The target is the tRNA threonylcarbamoyladenosine biosynthesis protein TsaE from Alicyclobacillaceae.

Target sequence: MSVTSHSAAETRRLGVKLGSLLEPGDVVCLSGDLGTGKTTFVQGIAAGMGITAQVTSPTFTLVAEYAGRIPLIHMDLYRLQEGTAGNGRGGAAADLAEIGLADYLEAEGAVVVEWPQVAADWLQGALLLQFYRHPLPRLDERDVRVRATGTRSRDLMVEWVKQWLF

Starting minibinder: VTARKRRIIELFEIALELKDELREAIGPENVDHALHKKFFDNGGKNVVIPNEPERRILMKMQAVKEQLEALE

Here is the predicted structure of the unmutated complex.
């Protein structure tokens, strides 16, 4: 299922509605190229959770935590994609263990992950959002492909889209 | 995935297309107000919509919403 956003403001509002619906244990994965609106969307999520702090992608620190209606754990795993073809991703698995990925996934907060591919084996059941830039002269438009991979992520998706439409 | 869940997704895709049609008909800046007025204020009852393309699209969205409610 795909949702079209016509502006950065709409991308943020999509995030606000999702953020208002997040529950402890929810995982949202954001993929897409740079400049496709992932960080704008996370800023919306944070606002929807009542977070007033400035939200930026934690590209160097990998993880940022925010206090809201429930804790928001924001991850950016871009740097863990080092491009190494290491068998079984042994380096990435060690890096994910070092940042405590499993502990965050078991915590009583919502987890939002940018560049989730390196951690795909740990992120089963998540709500997956893939951001595409519109190829036409509609430069402010983004397409968001939405996939639910578990029972809870499907219920979250249904409520989110319903609130977006009605 | 059940037949009910699949039908819900189909109805959402129809409504997303109708929202885009609404945007074309009344302009992007008016869409949120129109949807809020139709579906949120007073539960959408007794709403006067004088613009014919807007009225037709919102009536179709109302029908989709009612079908979704019948599935829930």
């Amino acid at each position: 299922m795909s949702v079209t956003s016509h502006s950065a403001a709409e991308t943020r509002r999509l995030g606000v509605k999702l953020g208002s619906l997040l529950e402890p244990g929810d995982v949202v994965c954001l993929s897409g190229d740079l400049g496709t609106g992932k960080t704008t969307f996370v800023q919306g999520i944070a606002a929807g959770m009542g977070i007033t702090a400035q939200v930026t992608s934690p590209t160097f620190t990998l993880v940022a935590e925010y206090a809201g209606r429930i804790p928001l754990i924001h991850m950016d795993l871009y740097r863990l994609q080092e491009g190494t073809a290491g068998n079984g991703r042994g380096g990435a698995a060690a890096d994910l263990a070092e940042i405590g990925l499993a502990d965050y996934l078991e915590a009583e907060g919502a987890v939002v992950v940018e560049w989730p591919q390196v951690a795909a084996d740990w992120l089963q059941g998540a709500l997956l959002l893939q951001f595409y830039r519109h190829p036409l002269p509609r430069l402010d438009e983004r397409d968001v492909r939405v996939r639910a991979t578990g029972t809870r992520s499907r219920d979250l998706m249904v409520e989110w889209v319903k609130q977006w439409l009605f | 995935v059940t037949a009910r869940k699949r039908r819900i997704i189909e109805l959402f895709e129809i409504a997303l297309e109708l929202k885009d049609e609404l945007r074309e008909a009344i302009g992007p800046e008016n869409v949120d107000h129109a949807l809020h007025k139709k579906f949120f204020d007073n539960g959408g009852k007794n709403v006067v919509i004088p613009n014919e393309p807007e009225r037709r699209i919102l009536m179709k969205m109302q029908a989709v919403k009612e079908q979704l409610e019948a599935l829930e």

All structures and binding outcomes here are predictions from a modeled interface, not measurements.

## L68R

Would L68R make the binder hold on more firmly? No, less firmly, the model predicts. Binder Leu68, in helix 3, rests against target Phe166, which probably suits leucine better than charged arginine. The variant cannot be placed confidently, and the starting design remains the template, the best design so far.

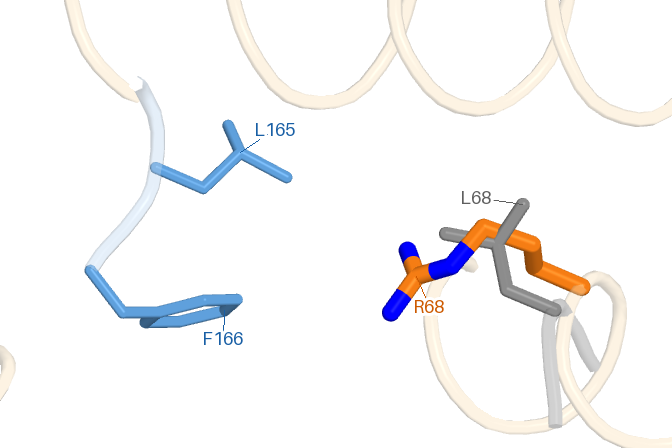
L68R beside target Leu165 and Phe166, with the old side chain gray, the new one orange and target residues blue. Here and below, any dashes link polar atoms that lie close in one sampled model; a bond that most other predictions lack is treated as absent in the text.

## L16V and K65G

Is the L16V, K65G variant tighter or looser than the template? Looser, by prediction. Binder Leu16 touches target Met1, Val3 and Leu165, while binder Lys65 lies against target Phe166. Both mutations may remove useful packing, though no reliable pose shows it.

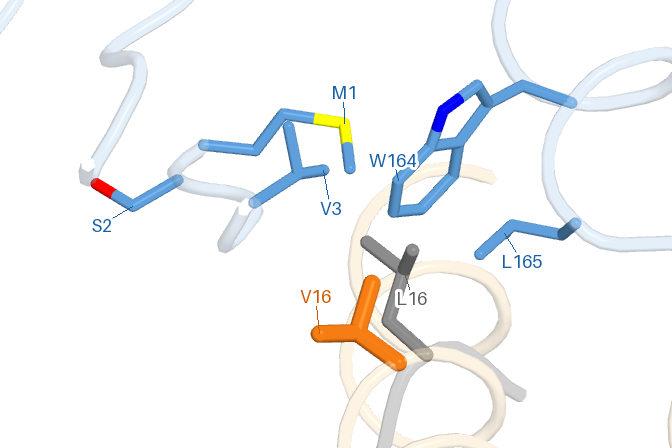
L16V near target Met1, Val3 and Leu165.

## K19M

What does K19M do to affinity? It lowers predicted affinity. Binder Lys19, in helix 1, hydrogen-bonds to the backbone of target Trp164. Methionine's side chain cannot donate that bond, a plausible cause, although the variant's placement is uncertain.

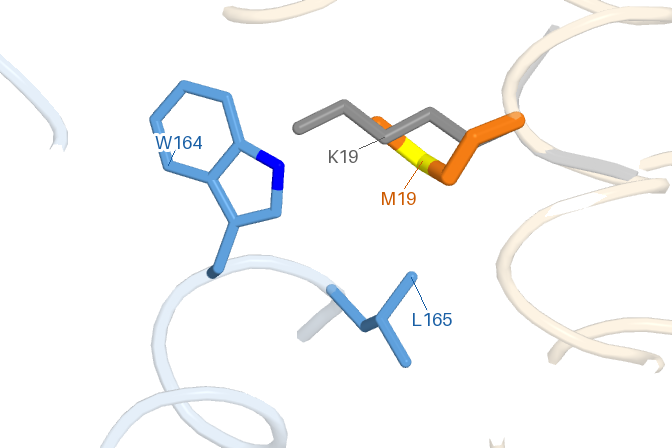
K19M overlaid on the template's pose, near target Trp164 and Leu165.

## L16S, R23E and L68P

Do L16S, R23E and L68P hurt binding? Yes, modeled binding suffers, with no dependable pose. The binder gives up two interface leucines and Arg23, which hydrogen-bonds to target His6. Proline may also distort helix 3, but the effects cannot be separated.

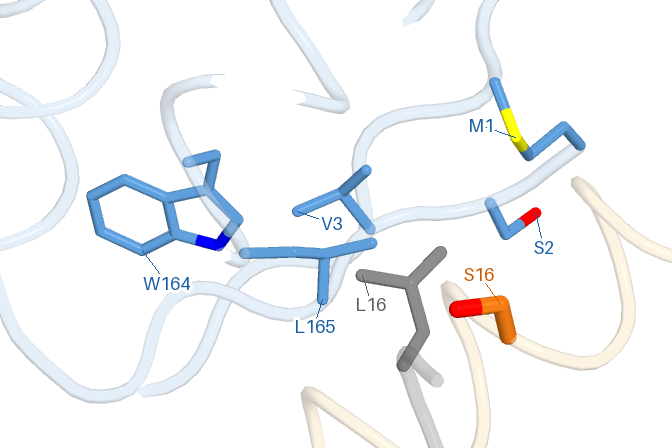
L16S on the template's pose, near target Met1, Val3 and Leu165.

## F12K and L68V

Would F12K with L68V give a firmer hold? No, the predicted hold is weaker, and the pose unresolved. Binder Phe12 nestles among target Met1, Val158, Val161, Lys162 and Leu165, a largely greasy patch unlikely to welcome lysine. Binder Val68 may also fall short of target Phe166.

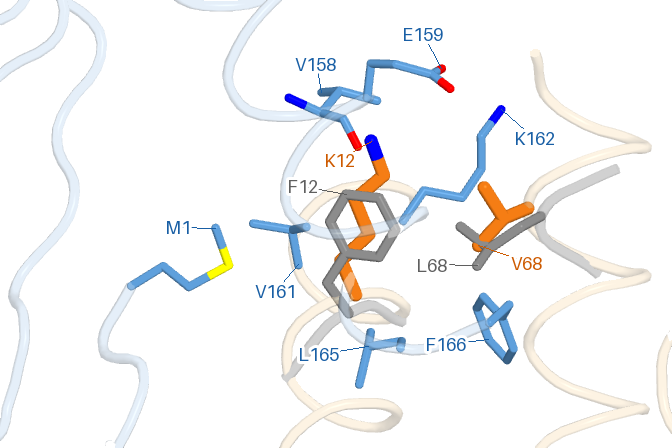
F12K and L68V on the template's pose, with target Met1, Val158, Val161, Lys162, Leu165 and Phe166.

## A15D, K19L and E72D

Is the A15D, K19L, E72D variant tighter or looser? It is predicted to be looser. In the template, binder Ala15 touches target Leu165, binder Lys19 bonds to target Trp164, and binder Glu72 pairs with target Lys162. A charge beside leucine, a missing donor or a shorter acid could each matter; no trustworthy pose distinguishes them.

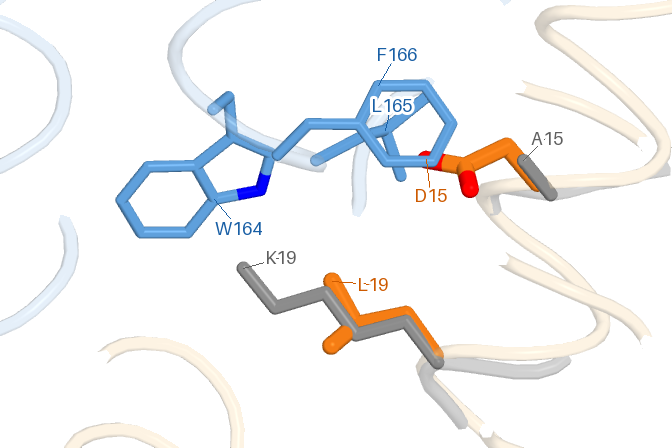
K19L and A15D on the template's pose, near target Trp164, Leu165 and Phe166.

## E13Y and V64Y

What do E13Y and V64Y do to affinity? Computed affinity falls. Binder Glu13 and Val64 only graze target Met1 and Phe166, respectively. Those faint contacts don't explain the loss, and the model cannot settle where the variant sits.

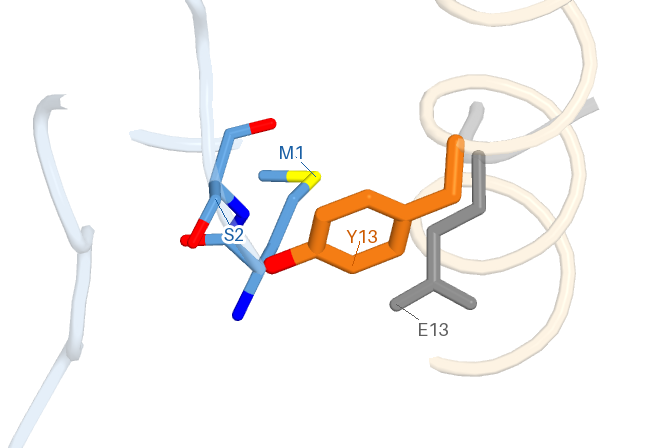
E13Y on the template's pose, beside target Met1 and Ser2.

## L16V and E72F

Do L16V and E72F hurt binding? Yes, according to the model. Valine shortens the binder's reach toward target Met1, Val3 and Leu165, and phenylalanine cannot keep the salt bridge to target Lys162. With the pose uncertain, either could be responsible.

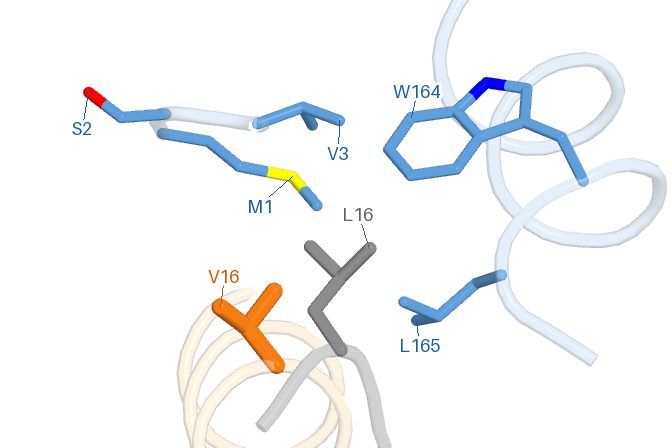
L16V among target Met1, Val3 and Leu165.

## K5E

Would K5E make the binder hold on more firmly? Yes, far more firmly in the prediction. Binder Lys5, early in helix 1, forms a salt bridge with target Asp155. Glu5 instead pairs with neighboring target Arg154 and packs against it too.

Adjacent opposite charges give this position two possible partners, and arginine's broad charged group appears to be the more rewarding one. Although binder Phe12 loses contact with target Leu165, this variant becomes the template.

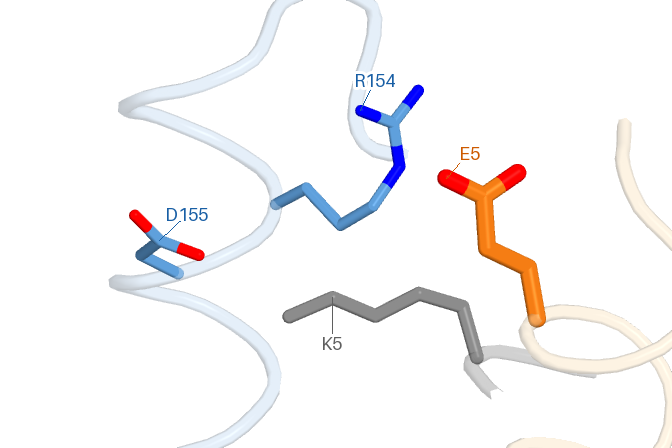
K5E beside target Arg154 and Asp155.

## R23Y

Is R23Y tighter or looser than the new template? Looser, as modeled. Binder Tyr23 lies against target His6, just as arginine does. Farther along helix 1, binder Glu5 loses its salt bridge to target Arg154, which may account for the decline.

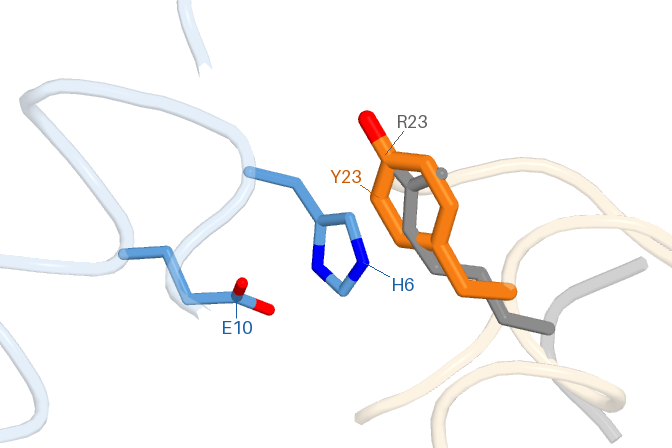
R23Y near target His6 and Glu10.

## V1M, A15G and L35F

What do V1M, A15G and L35F do to affinity? They raise predicted affinity, and all three enter the template. Binder positions 1 and 35 have no consistent target contact before or after, and Gly15 only brushes target Leu165, where alanine packed. Binder Ile9 gains target Met1, while binder Phe39 loses target Phe166. These contacts offer no clear explanation, and no single mutation can take credit.

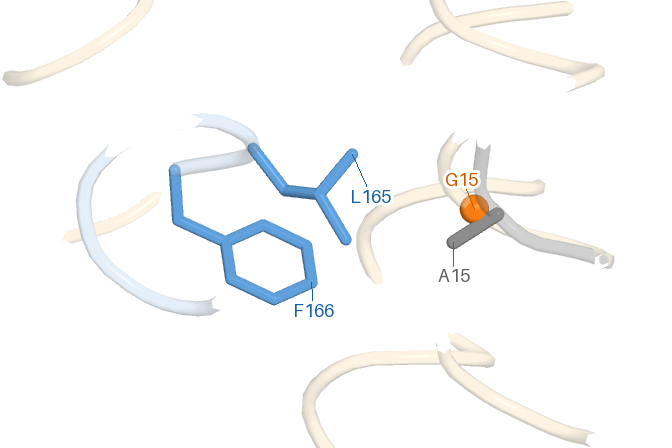
A15G beside target Leu165 and Phe166.

## R23Y on the updated template

Does R23Y hurt binding here? No, predicted binding is essentially unchanged. The binder keeps touching target His6 and trades a salt bridge with target Glu10 for packing and a hydrogen bond. Binder His33 gains target Arg13, but binder Ile9 leaves target Met1 and binder Lys19 loses its bond to target Trp164. The changes seem to cancel, and the template stays.

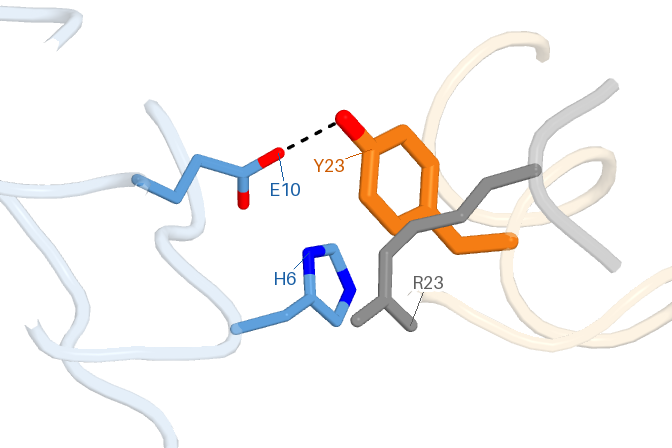
R23Y with target His6 and Glu10.

## E5D

Would E5D give a firmer hold? No, the computed hold is about the same. Binder Asp5 keeps the salt bridge to target Arg154 without the packing, suggesting that charge matters more than length here. The template keeps Glu5.

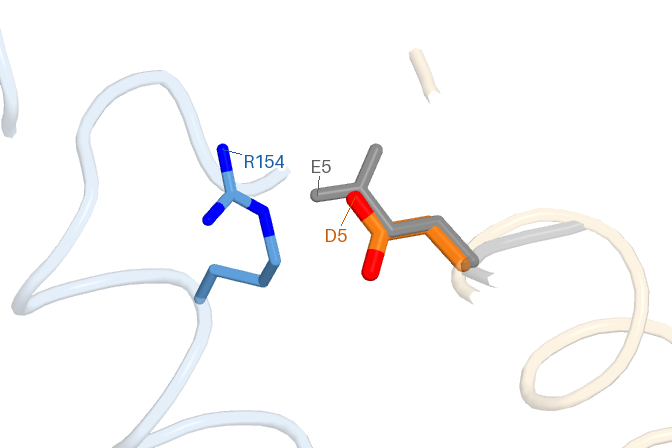
E5D beside target Arg154.

## K19Y, V64W and K65Y

Is the K19Y, V64W, K65Y variant tighter or looser? Far looser, the model predicts. Binder Lys19 bonds to target Trp164 and lies along it and Leu165; binder Lys65 and, faintly, Val64 meet target Phe166. Three bulky aromatics may crowd this end of the target, though no credible pose confirms that.

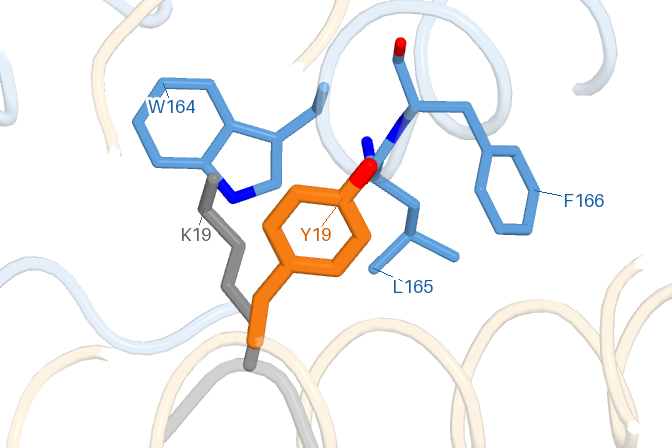
K19Y on the template's pose, near target Trp164, Leu165 and Phe166.

## F12L and R23Y

What do F12L and R23Y do to affinity? Predicted affinity rises, and both join the template. Binder Leu12 keeps phenylalanine's contacts with target Met1, Val158, Val161 and Lys162, while binder Tyr23 again engages target His6 and Glu10. Binder Ile8, Glu13 and Leu16 gain packing against target Val158, Met1 and Val161, respectively. Binder Glu5 loses its packing on target Arg154, and binder Lys19 its bond to target Trp164.

Since R23Y alone is neutral on the same template, F12L probably drives the gain, alone or in concert with it. The smaller leucine may let helix 1 settle closer.

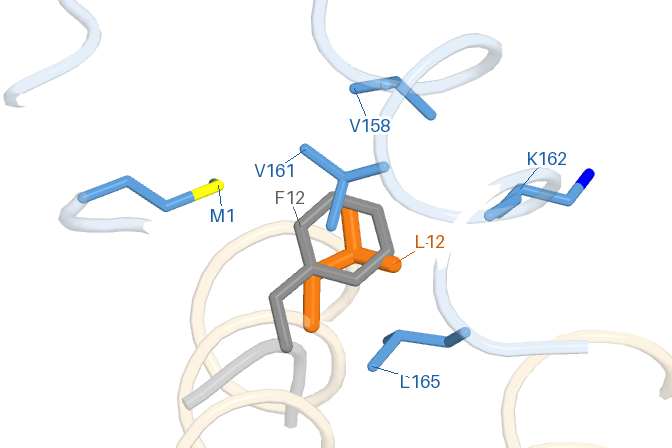
F12L among target Met1, Val158, Val161, Lys162 and Leu165.

## E24D and H33N

Do E24D and H33N hurt binding? No, modeled binding is about level, and neither is kept. Binder Asp24 loses glutamate's salt bridge to target Arg138, and binder Asn33 gives up histidine's contacts with target Glu10, Arg13 and Trp164. Binder Lys19 regains its bond to target Trp164, so either that compensates or the lost contacts contribute little.

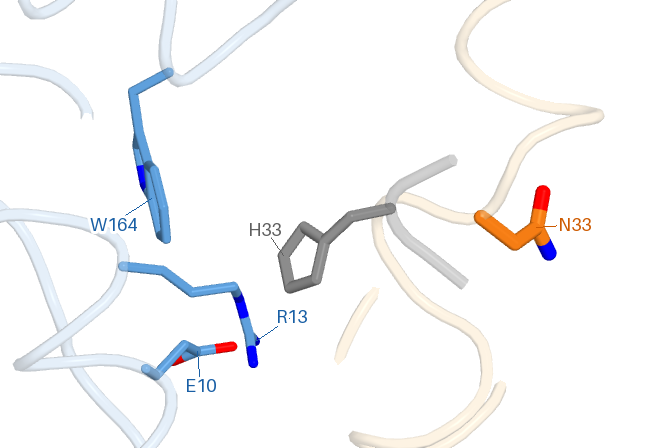
H33N near target Glu10, Arg13 and Trp164.

## D20P, F35K and L68I

Would D20P, F35K and L68I strengthen the hold? No, it is predicted to stay about the same, so the template stands. Binder position 20 still skims target Thr4, position 35 still lacks a steady partner, and position 68 switches from target Phe166 to Lys162. Elsewhere, binder Ile9 gains target Arg154, some other packing disappears, and binder Glu5 nears the like-charged target Asp155, with no apparent net effect.

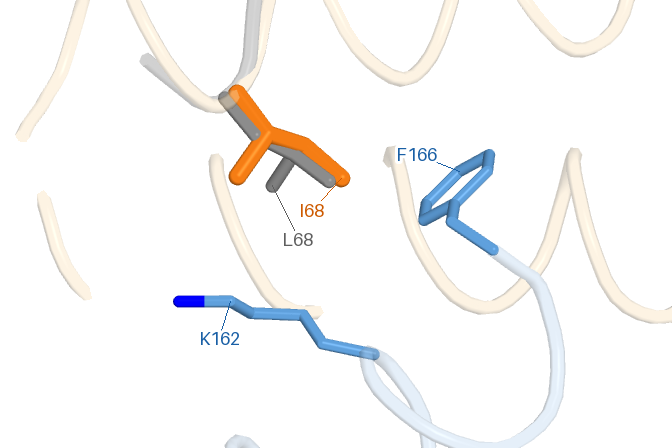
L68I with target Lys162 and Phe166.

## What the predictions favor

The best design is the template that took in F12L and R23Y, which also carries V1M, K5E, A15G and L35F. Its interface is confidently modeled, and its predicted binding is far better than the starting design's.

Its sequence: MTARERRIIELLEIGLELKDELYEAIGPENVDHAFHKKFFDNGGKNVVIPNEPERRILMKMQAVKEQLEALE

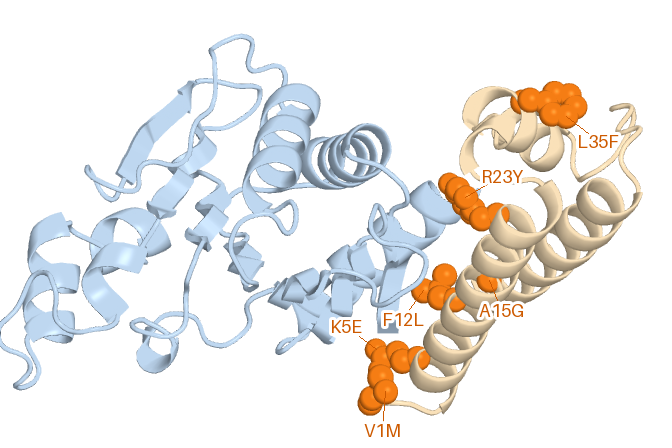
The final complex, with the target pale blue, the binder pale orange and side chains that differ from the start as orange spheres.

The predictions most clearly favor an acid at binder position 5, facing target Arg154. They also favor a hydrophobic face on helix 1, where binder Ile8, Ile9, Leu12 and Leu16 together cover target Met1, Val3, Val158, Val161 and Leu165. At binder position 23, arginine or tyrosine can serve against target His6 and Glu10, though tyrosine's effect depends on the surrounding sequence.

Around the target's tail, the favored binder keeps Lys19 against target Trp164 and Leu165, Lys65 and an aliphatic residue such as Leu68 by target Phe166, and Glu72 paired with target Lys162. Single mutations argue against arginine at binder position 68 and methionine at 19. More tentatively, the combined variants argue against adding charge to the hydrophobic face, shrinking binder Leu16, or surrounding the target's tail with more large aromatics.